A helical minibinder against a Cytophagales histidine kinase region

The starting design is a 68-residue minibinder that lays two helices across a mostly helical target, a signal transduction histidine kinase internal region domain-containing protein from Cytophagales. Nothing here has been made or assayed; all structures and outcomes are computed.

Target sequence: MAISFAFIVGGVYEVIYYLKLYRLALTDAEDLKKAKMQTELDALRQQVNPHFLFNSLNSLTALIGEDPQKAETFSEELSSVYRYLLRCNDATLVPLSAELDFLNSYYHLLKTRHGDSLILTANILSNGEERQLPPLTLQLLIENAVKHNIILPEQPLNINLYLDESNWLVVSNNIQRKSTRVLSNGVGLSNILTKYRMLGQPAPIIEDDGREFRVTLPLV

Starting binder: SRKERAARLLRRLVRLVIDEYEELVEERRRRRDDDDDDDDDEEFRELKEEFREELEEYLDERIDRIRR

Predicted structure:
Amino acid sequence: MAISFAFIVGGVYEVIYYLKLYRLALTDAEDLKKAKMQTELDALRQQVNPHFLFNSLNSLTALIGEDPQKAETFSEELSSVYRYLLRCNDATLVPLSAELDFLNSYYHLLKTRHGDSLILTANILSNGEERQLPPLTLQLLIENAVKHNIILPEQPLNINLYLDESNWLVVSNNIQRKSTRVLSNGVGLSNILTKYRMLGQPAPIIEDDGREFRVTLPLV
Amino acid sequence: SRKERAARLLRRLVRLVIDEYEELVEERRRRRDDDDDDDDDEEFRELKEEFREELEEYLDERIDRIRR
Repeated sequence: MAISFAFIVGGVYEVIYYLKLYRLALTDAEDLKKAKMQTELDALRQQVNPHFLFNSLNSLTALIGEDPQKAETFSEELSSVYRYLLRCNDATLVPLSAELDFLNSYYHLLKTRHGDSLILTANILSNGEERQLPPLTLQLLIENAVKHNIILPEQPLNINLYLDESNWLVVSNNIQRKSTRVLSNGVGLSNILTKYRMLGQPAPIIEDDGREFRVTLPLV
Repeated sequence: SRKERAARLLRRLVRLVIDEYEELVEERRRRRDDDDDDDDDEEFRELKEEFREELEEYLDERIDRIRR
């Protein structure tokens, strides 16, 4: 009688203990699922680039009153930018030609703000254009250059794209340091480095010699 | 008129961005649902609705300014 009761009490304790562990495991799994969902929703919110979108719409509204022909061109370029930006994120790799076409539209939008103070030169031979890279890589590099450098009529920011002798893509800009250091530079470039690591490709080379900032990346 | 052309241009662009974004969000929702029914569909619906409402409010405000 007493021994049988002890086994029953021990058995009940074991069941309660393992139910508690099971509930904790379920709670942890649900917390992870919620965190993953929130991360995905945040990524979707950021993919539209809300700051750029609303600034561009404001620029368009101003152009409509000032120069309707430029407003129509700006609208077409902005449409192309957003169609690419919102459609390409599912692709792991895109042809360089697609990134260059996008970059041309993107550059024209930036020129509305910066005029002749922002100069983009692409010297890419047609036979290099079918090689691939992660989508939006060129946008990140151009945004990085614009974010961290002074852009003035008397000291323009020059951004150059070309293939080196090993057929790696080089994106370079002259350095015109801002008086206030921008601390987020590593985050954008870290994103590109992570994408190349996940592809199993050689890492992009980042160089800063004080006069020129250069990113050299392999094409796949 | 010039004001109506301006309003039409802005509306066309805003509609394009809304449509492309909603399609992106819906494709991401479908990718998650391939294996299971998921109660998270409400989160994706709310995301699309928030974006649409924000842009439509912006559009209405700007069109009113243009017509003045």

On the binder's first helix, L9, L13, V17 and Y21 cover a largely nonpolar surface that includes target A71, L57, L53 and V48. On the second, F44, L47, F51, L55 and Y58 run from target M37 to N58. Salt bridges line the edges. Each trial makes swaps in the parent sequence, meaning the best binder so far.

Trial 1 combines L13→M and L47→M, and ranks far worse. Both methionines keep the leucines' partners, and M13 also reaches target L60 and S75. However, binder V17 loses target Y82 and binder Y21 loses target L44, so the longer chains may disturb neighboring packing.

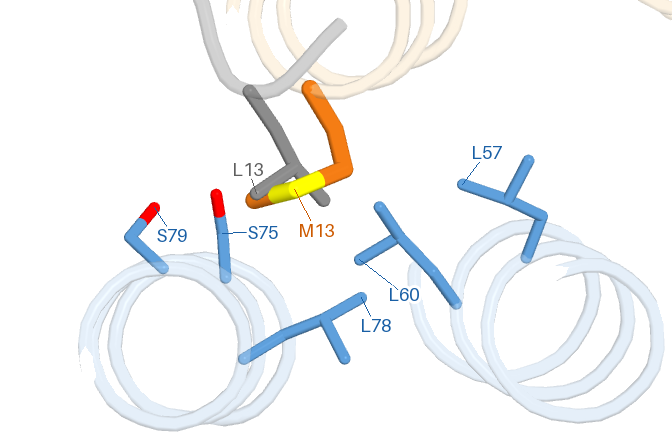
L13→M beside target L57, L60, S75, L78 and S79, with the old side chain gray, the new one orange and target residues blue. The close-ups each come from a single predicted structure, whose polar contacts are dashed; the text counts only contacts that most of the models share.

Trial 2, L9→M with R62→Q, gives a predicted gain. M9 keeps target A71 and S75 and adds I64 and E72, plausibly because its flexible chain reaches farther. On the second helix, Q62 hydrogen-bonds to target T61, where arginine bonded to N58. Either swap could be responsible, and both enter the parent sequence.

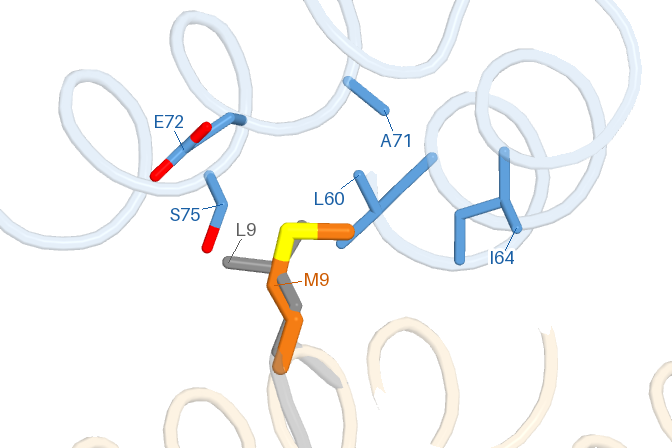
L9→M among target L60, I64, A71, E72 and S75.

In trial 3, F44→D and L55→E bring a large predicted loss. F44 had covered target M37, L41 and L44, and L55 target L53 and F54. The variant cannot be placed reliably, but burying carboxylates against these nonpolar patches is probably costly.

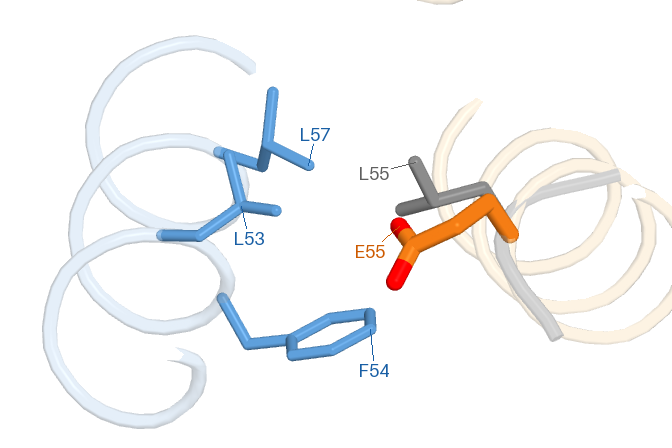
L55→E laid onto the earlier design's pose, near target L53, F54 and L57.

Trial 4 pairs L47→N with Y58→F and ranks about the same, so the parent sequence stays. N47 keeps target L41 but loses L44 and R45. F58 still lies against target F54 and L57, without tyrosine's hydrogen bonds. Those bonds may be dispensable, or new packing by binder L10 may compensate.

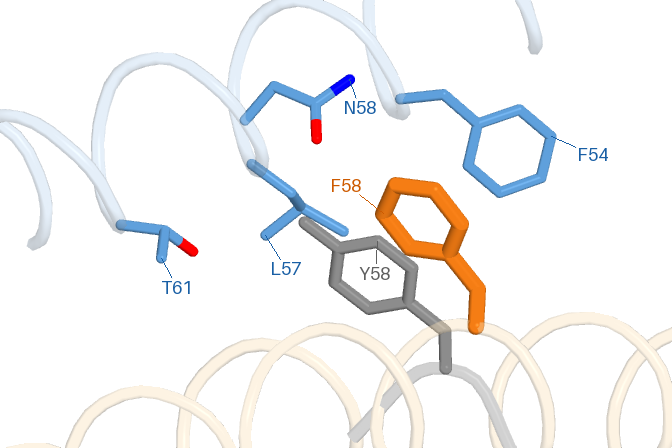
Y58→F beside target F54, L57, N58 and T61.

With V14→L and L47→F, trial 5 ranks far worse. V14 had touched target L57, and L47 target L41, L44 and R45. Both replacements are larger, so crowding is possible, but there is no dependable model of the complex to check.

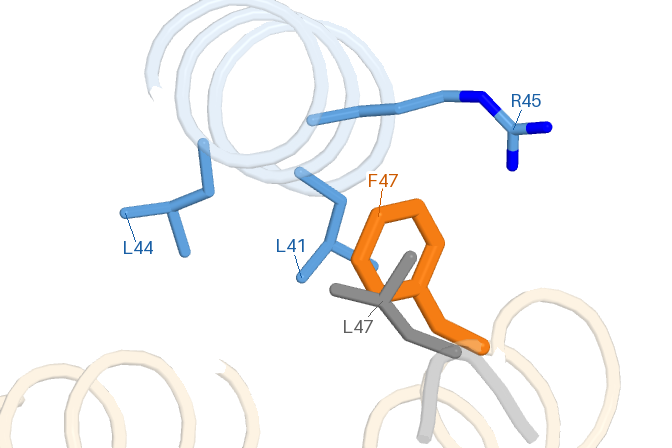
L47→F with target L41, L44 and R45.

Trial 6 makes F51→Y and Y58→S, for a large predicted loss. Y51 retains target V48 but loses L53, while S58 retains target F54 but loses L57 and the hydrogen bonds. Since trial 4 tolerated losing those bonds, reduced nonpolar packing is the likelier cause.

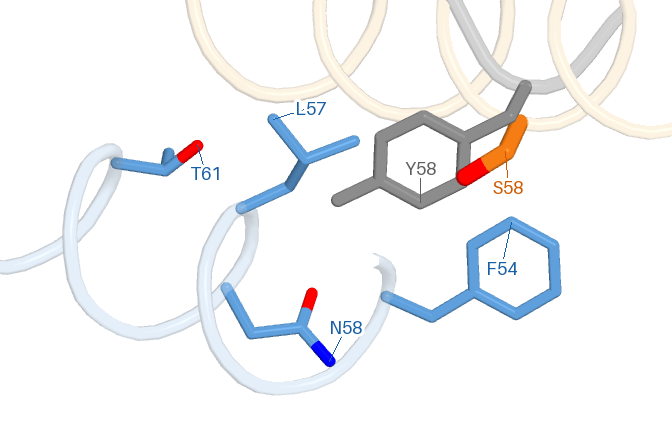
Y58→S near target F54, L57, N58 and T61.

E43→M and L47→V rank far worse in trial 7. M43 keeps target M37 and L41, while V47 touches only target L41. Asparagine gave up the same contacts without penalty, so this alone does not explain the result. Farther away, binder M9 loses target I64 and A71, which may contribute.

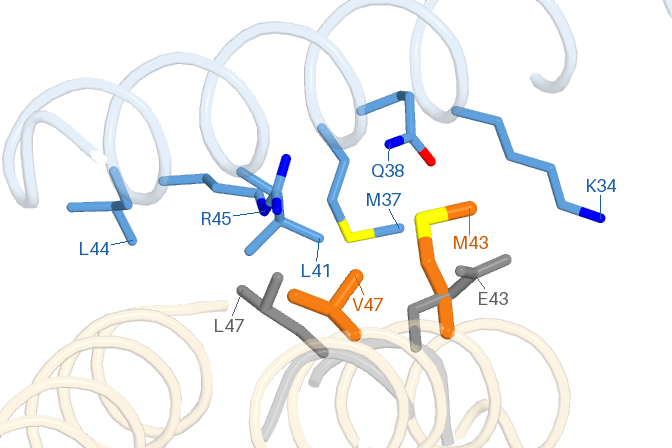
E43→M and L47→V along target M37, L41, L44 and R45.

Trial 8 introduces E27→R and Y58→H, and ranks better. Late in the first helix, E27 had sat near the like charge of target D90. R27 forms a salt bridge there and hydrogen-bonds to the backbone of target L86. H58 preserves ring packing against target F54 and L57 and a hydrogen bond to N58. Turning repulsion into attraction is a plausible cause, though neither swap is isolated. Both join the parent sequence.

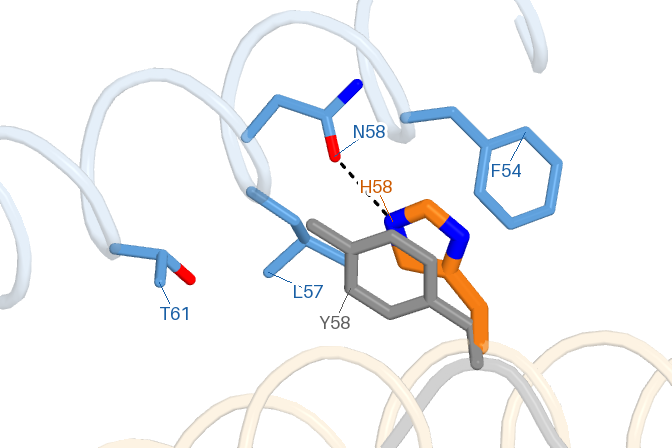
Y58→H beside target F54, L57, N58 and T61.

Trial 9, L16→F plus D40→V, leaves the ranking essentially unchanged, and neither swap is kept. F16 meets target S79 and R83 as leucine did, and V40 meets target M37 as aspartate did. The extra nonpolar surface finds no new partners.

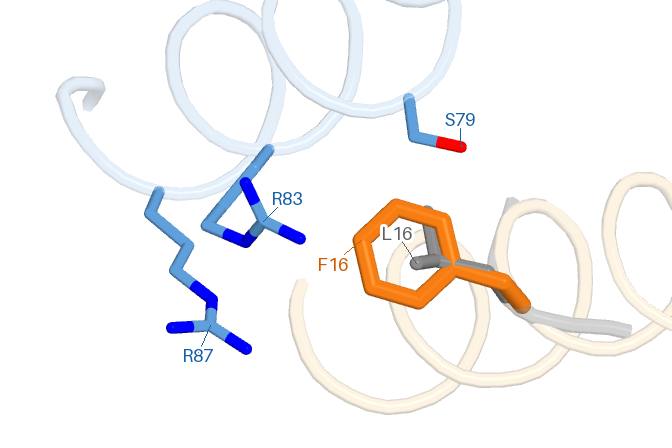
L16→F near target S79, R83 and R87.

In trial 10, L24→R and L47→K produce a large predicted loss. R24 forms a salt bridge with target D90, and K47 with target D42, but both abandon the leucines' packing against target L44. Binder Y21 also loses its hydrogen bond. The new charge pairs apparently cannot repay the disruption around this nonpolar patch.

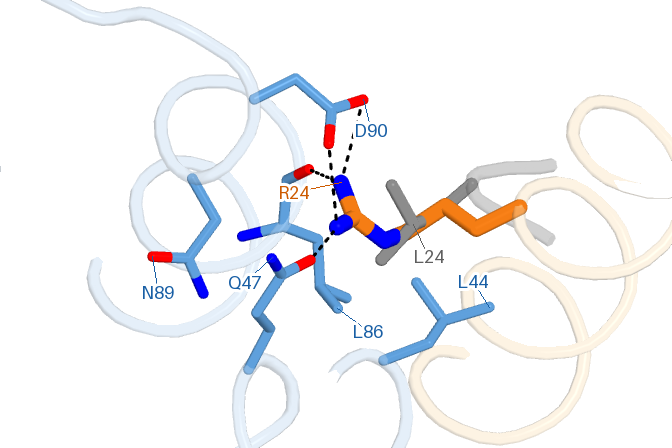
L24→R among target L44, Q47, L86, N89 and D90.

Trial 11 combines L16→F with L47→V and ranks about level with the parent sequence, which is retained. F16 keeps the same partners, and V47 holds target L41 and R45 while losing L44. Valine is thus tolerated here, suggesting that trial 7's loss involved E43→M or the different sequence background.

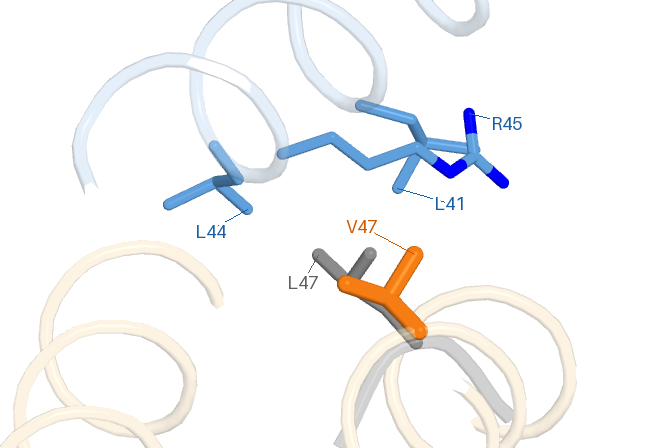
L47→V beside target L41, L44 and R45.

Y21→F and F44→Q rank worse in trial 12. F21 lacks the hydroxyl that bonded to the backbone of target L44, and loses target L86. Q44 only grazes target L41, where phenylalanine covered M37, L41 and L44. Trial 4 lost the same Y21 contacts without cost, which points tentatively to F44→Q.

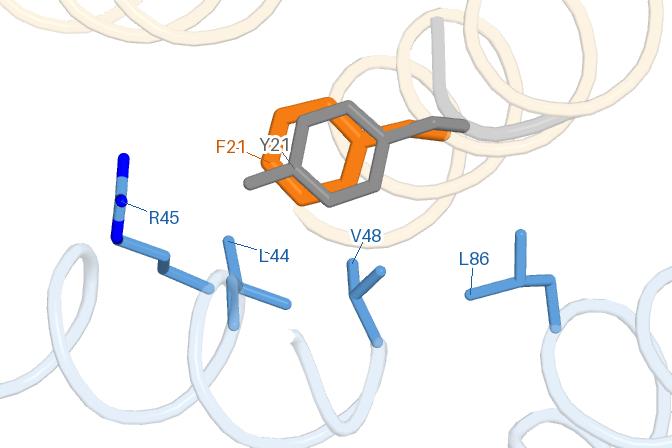
Y21→F among target L44, R45, V48 and L86.

Trial 13 tries L16→F with R68→Q, with no appreciable predicted change. F16 again rests on target S79 and R83, and the binder's last residue has no stable partner in either form. The parent sequence stands.

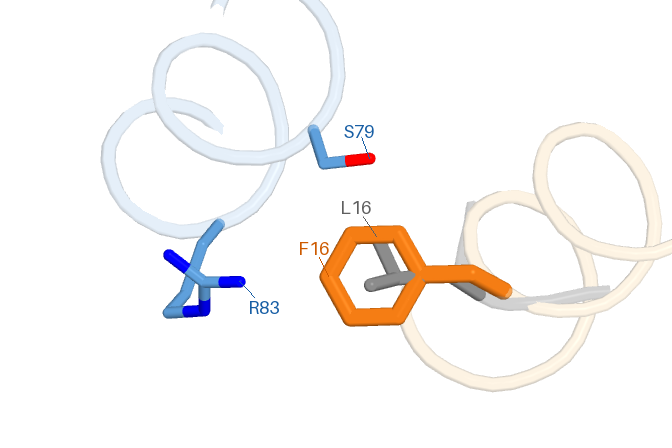
L16→F next to target S79 and R83.

In trial 14, R32→Y and D40→L rank about the same and are not carried forward. Binder loop residue 32 loses its salt bridge to target E40, but binder R28 picks one up, perhaps compensating. L40 simply keeps the contact with target M37.

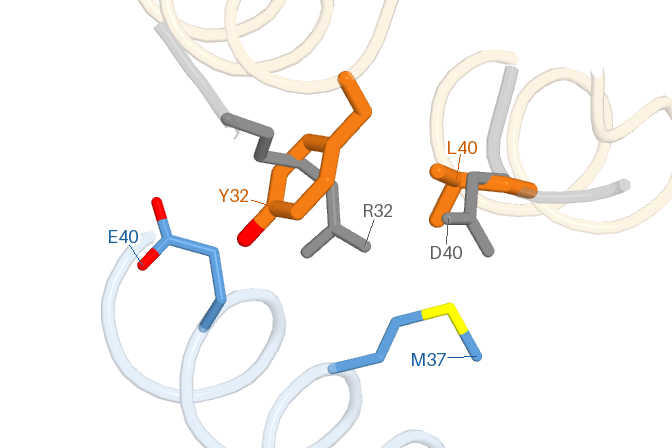
R32→Y and D40→L near target M37 and E40.

Trial 15, R28→S with E54→I, is roughly a tie, leaving the parent sequence in place. S28 still touches target L44, and I54 still touches target F54, so neither contact seems to need the original charge.

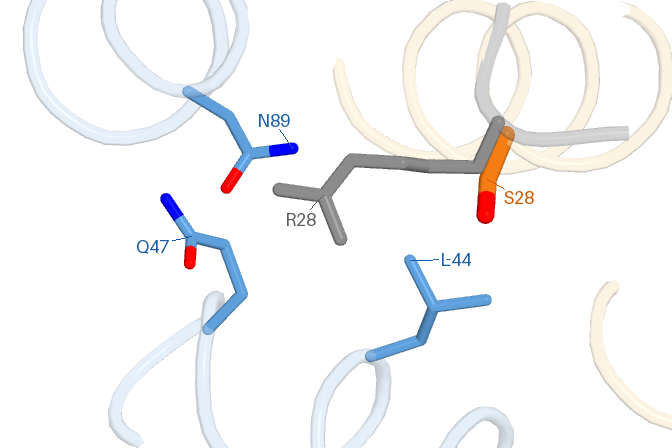
R28→S beside target L44, Q47 and N89.

L16→G and V17→N make trial 16 rank far worse. Glycine gives up target S79 and R83, while N17 keeps target Y82 but loses L53. Beyond the lost packing, both replacements are poor helix formers and may destabilize the first helix.

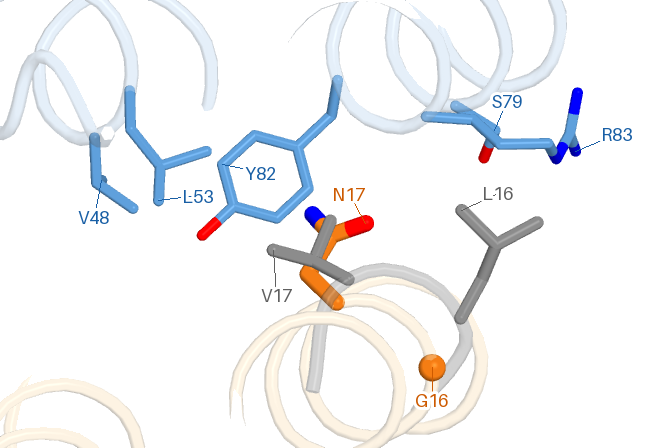
L16→G and V17→N with target V48, L53, S79, Y82 and R83.

Trial 17 pairs M9→F with L55→M, a predicted loss. F9 touches only target E72, losing I64, A71 and S75, whereas M55 retains target L53 and F54. The contacts suggest that a rigid ring fits poorly at binder position 9, though either swap could contribute.

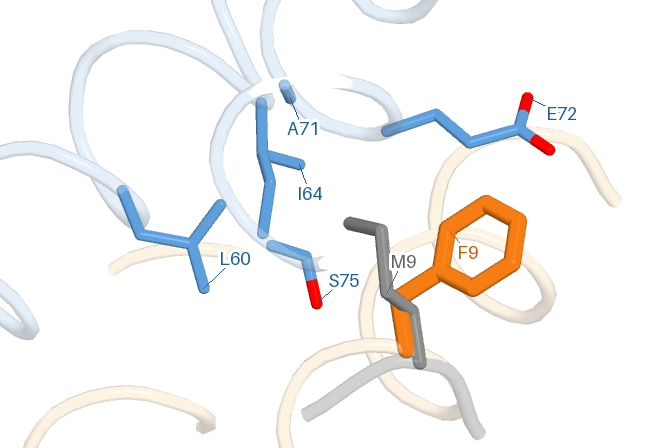
M9→F among target L60, I64, A71, E72 and S75.

Trial 18 makes D40→E and E50→Q, and the ranking hardly moves, so neither is kept. Binder E40 still meets target M37. Q50 gives up a salt bridge and only brushes target R45, suggesting that this charge pair adds little.

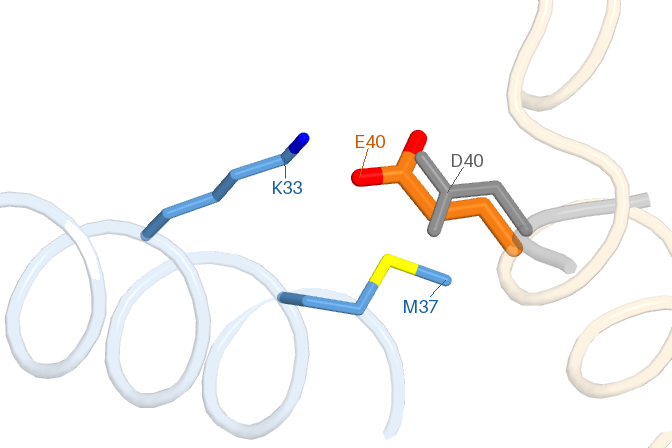
D40→E near target K33 and M37.

The best design overall comes from trial 8. It carries L9→M, E27→R, Y58→H and R62→Q, ranks better than the start, and has a confidently predicted interface.

Final binder: SRKERAARMLRRLVRLVIDEYEELVERRRRRRDDDDDDDDDEEFRELKEEFREELEEHLDEQIDRIRR

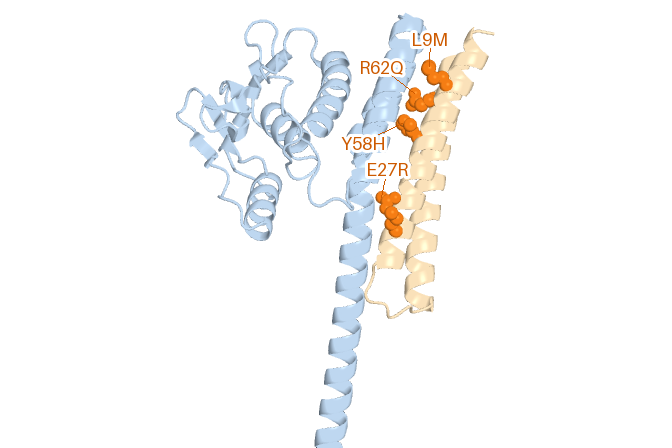
The final complex, with the target pale blue, the binder pale orange and side chains that differ from the start as orange spheres.

The predictions favor a continuous nonpolar face across both binder helices, although paired swaps leave individual contributions uncertain. On the first helix, that means flexible M9 against target I64 and A71, aliphatic L13, V14 and V17 around target L57 and L53, and Y21 and L24 over target L44. On the second, it means F44 on target M37, L41 and L44, F51 and L55 around target L53, and a ring at position 58 against target F54 and L57. At the edges, the favored design puts positive R27 beside target D90 and polar Q62 beside target N58 and T61.

Binder positions 28, 32, 40, 50, 54 and 68 tolerate the swaps tried, and position 16 accepts leucine or phenylalanine. Position 47 can sometimes shrink, but every pair containing methionine, phenylalanine or lysine there ranks far worse. The predictions argue against charges in the nonpolar core, a bulky ring at position 9, helix-weakening residues at 16 and 17, and trading packing for salt bridges.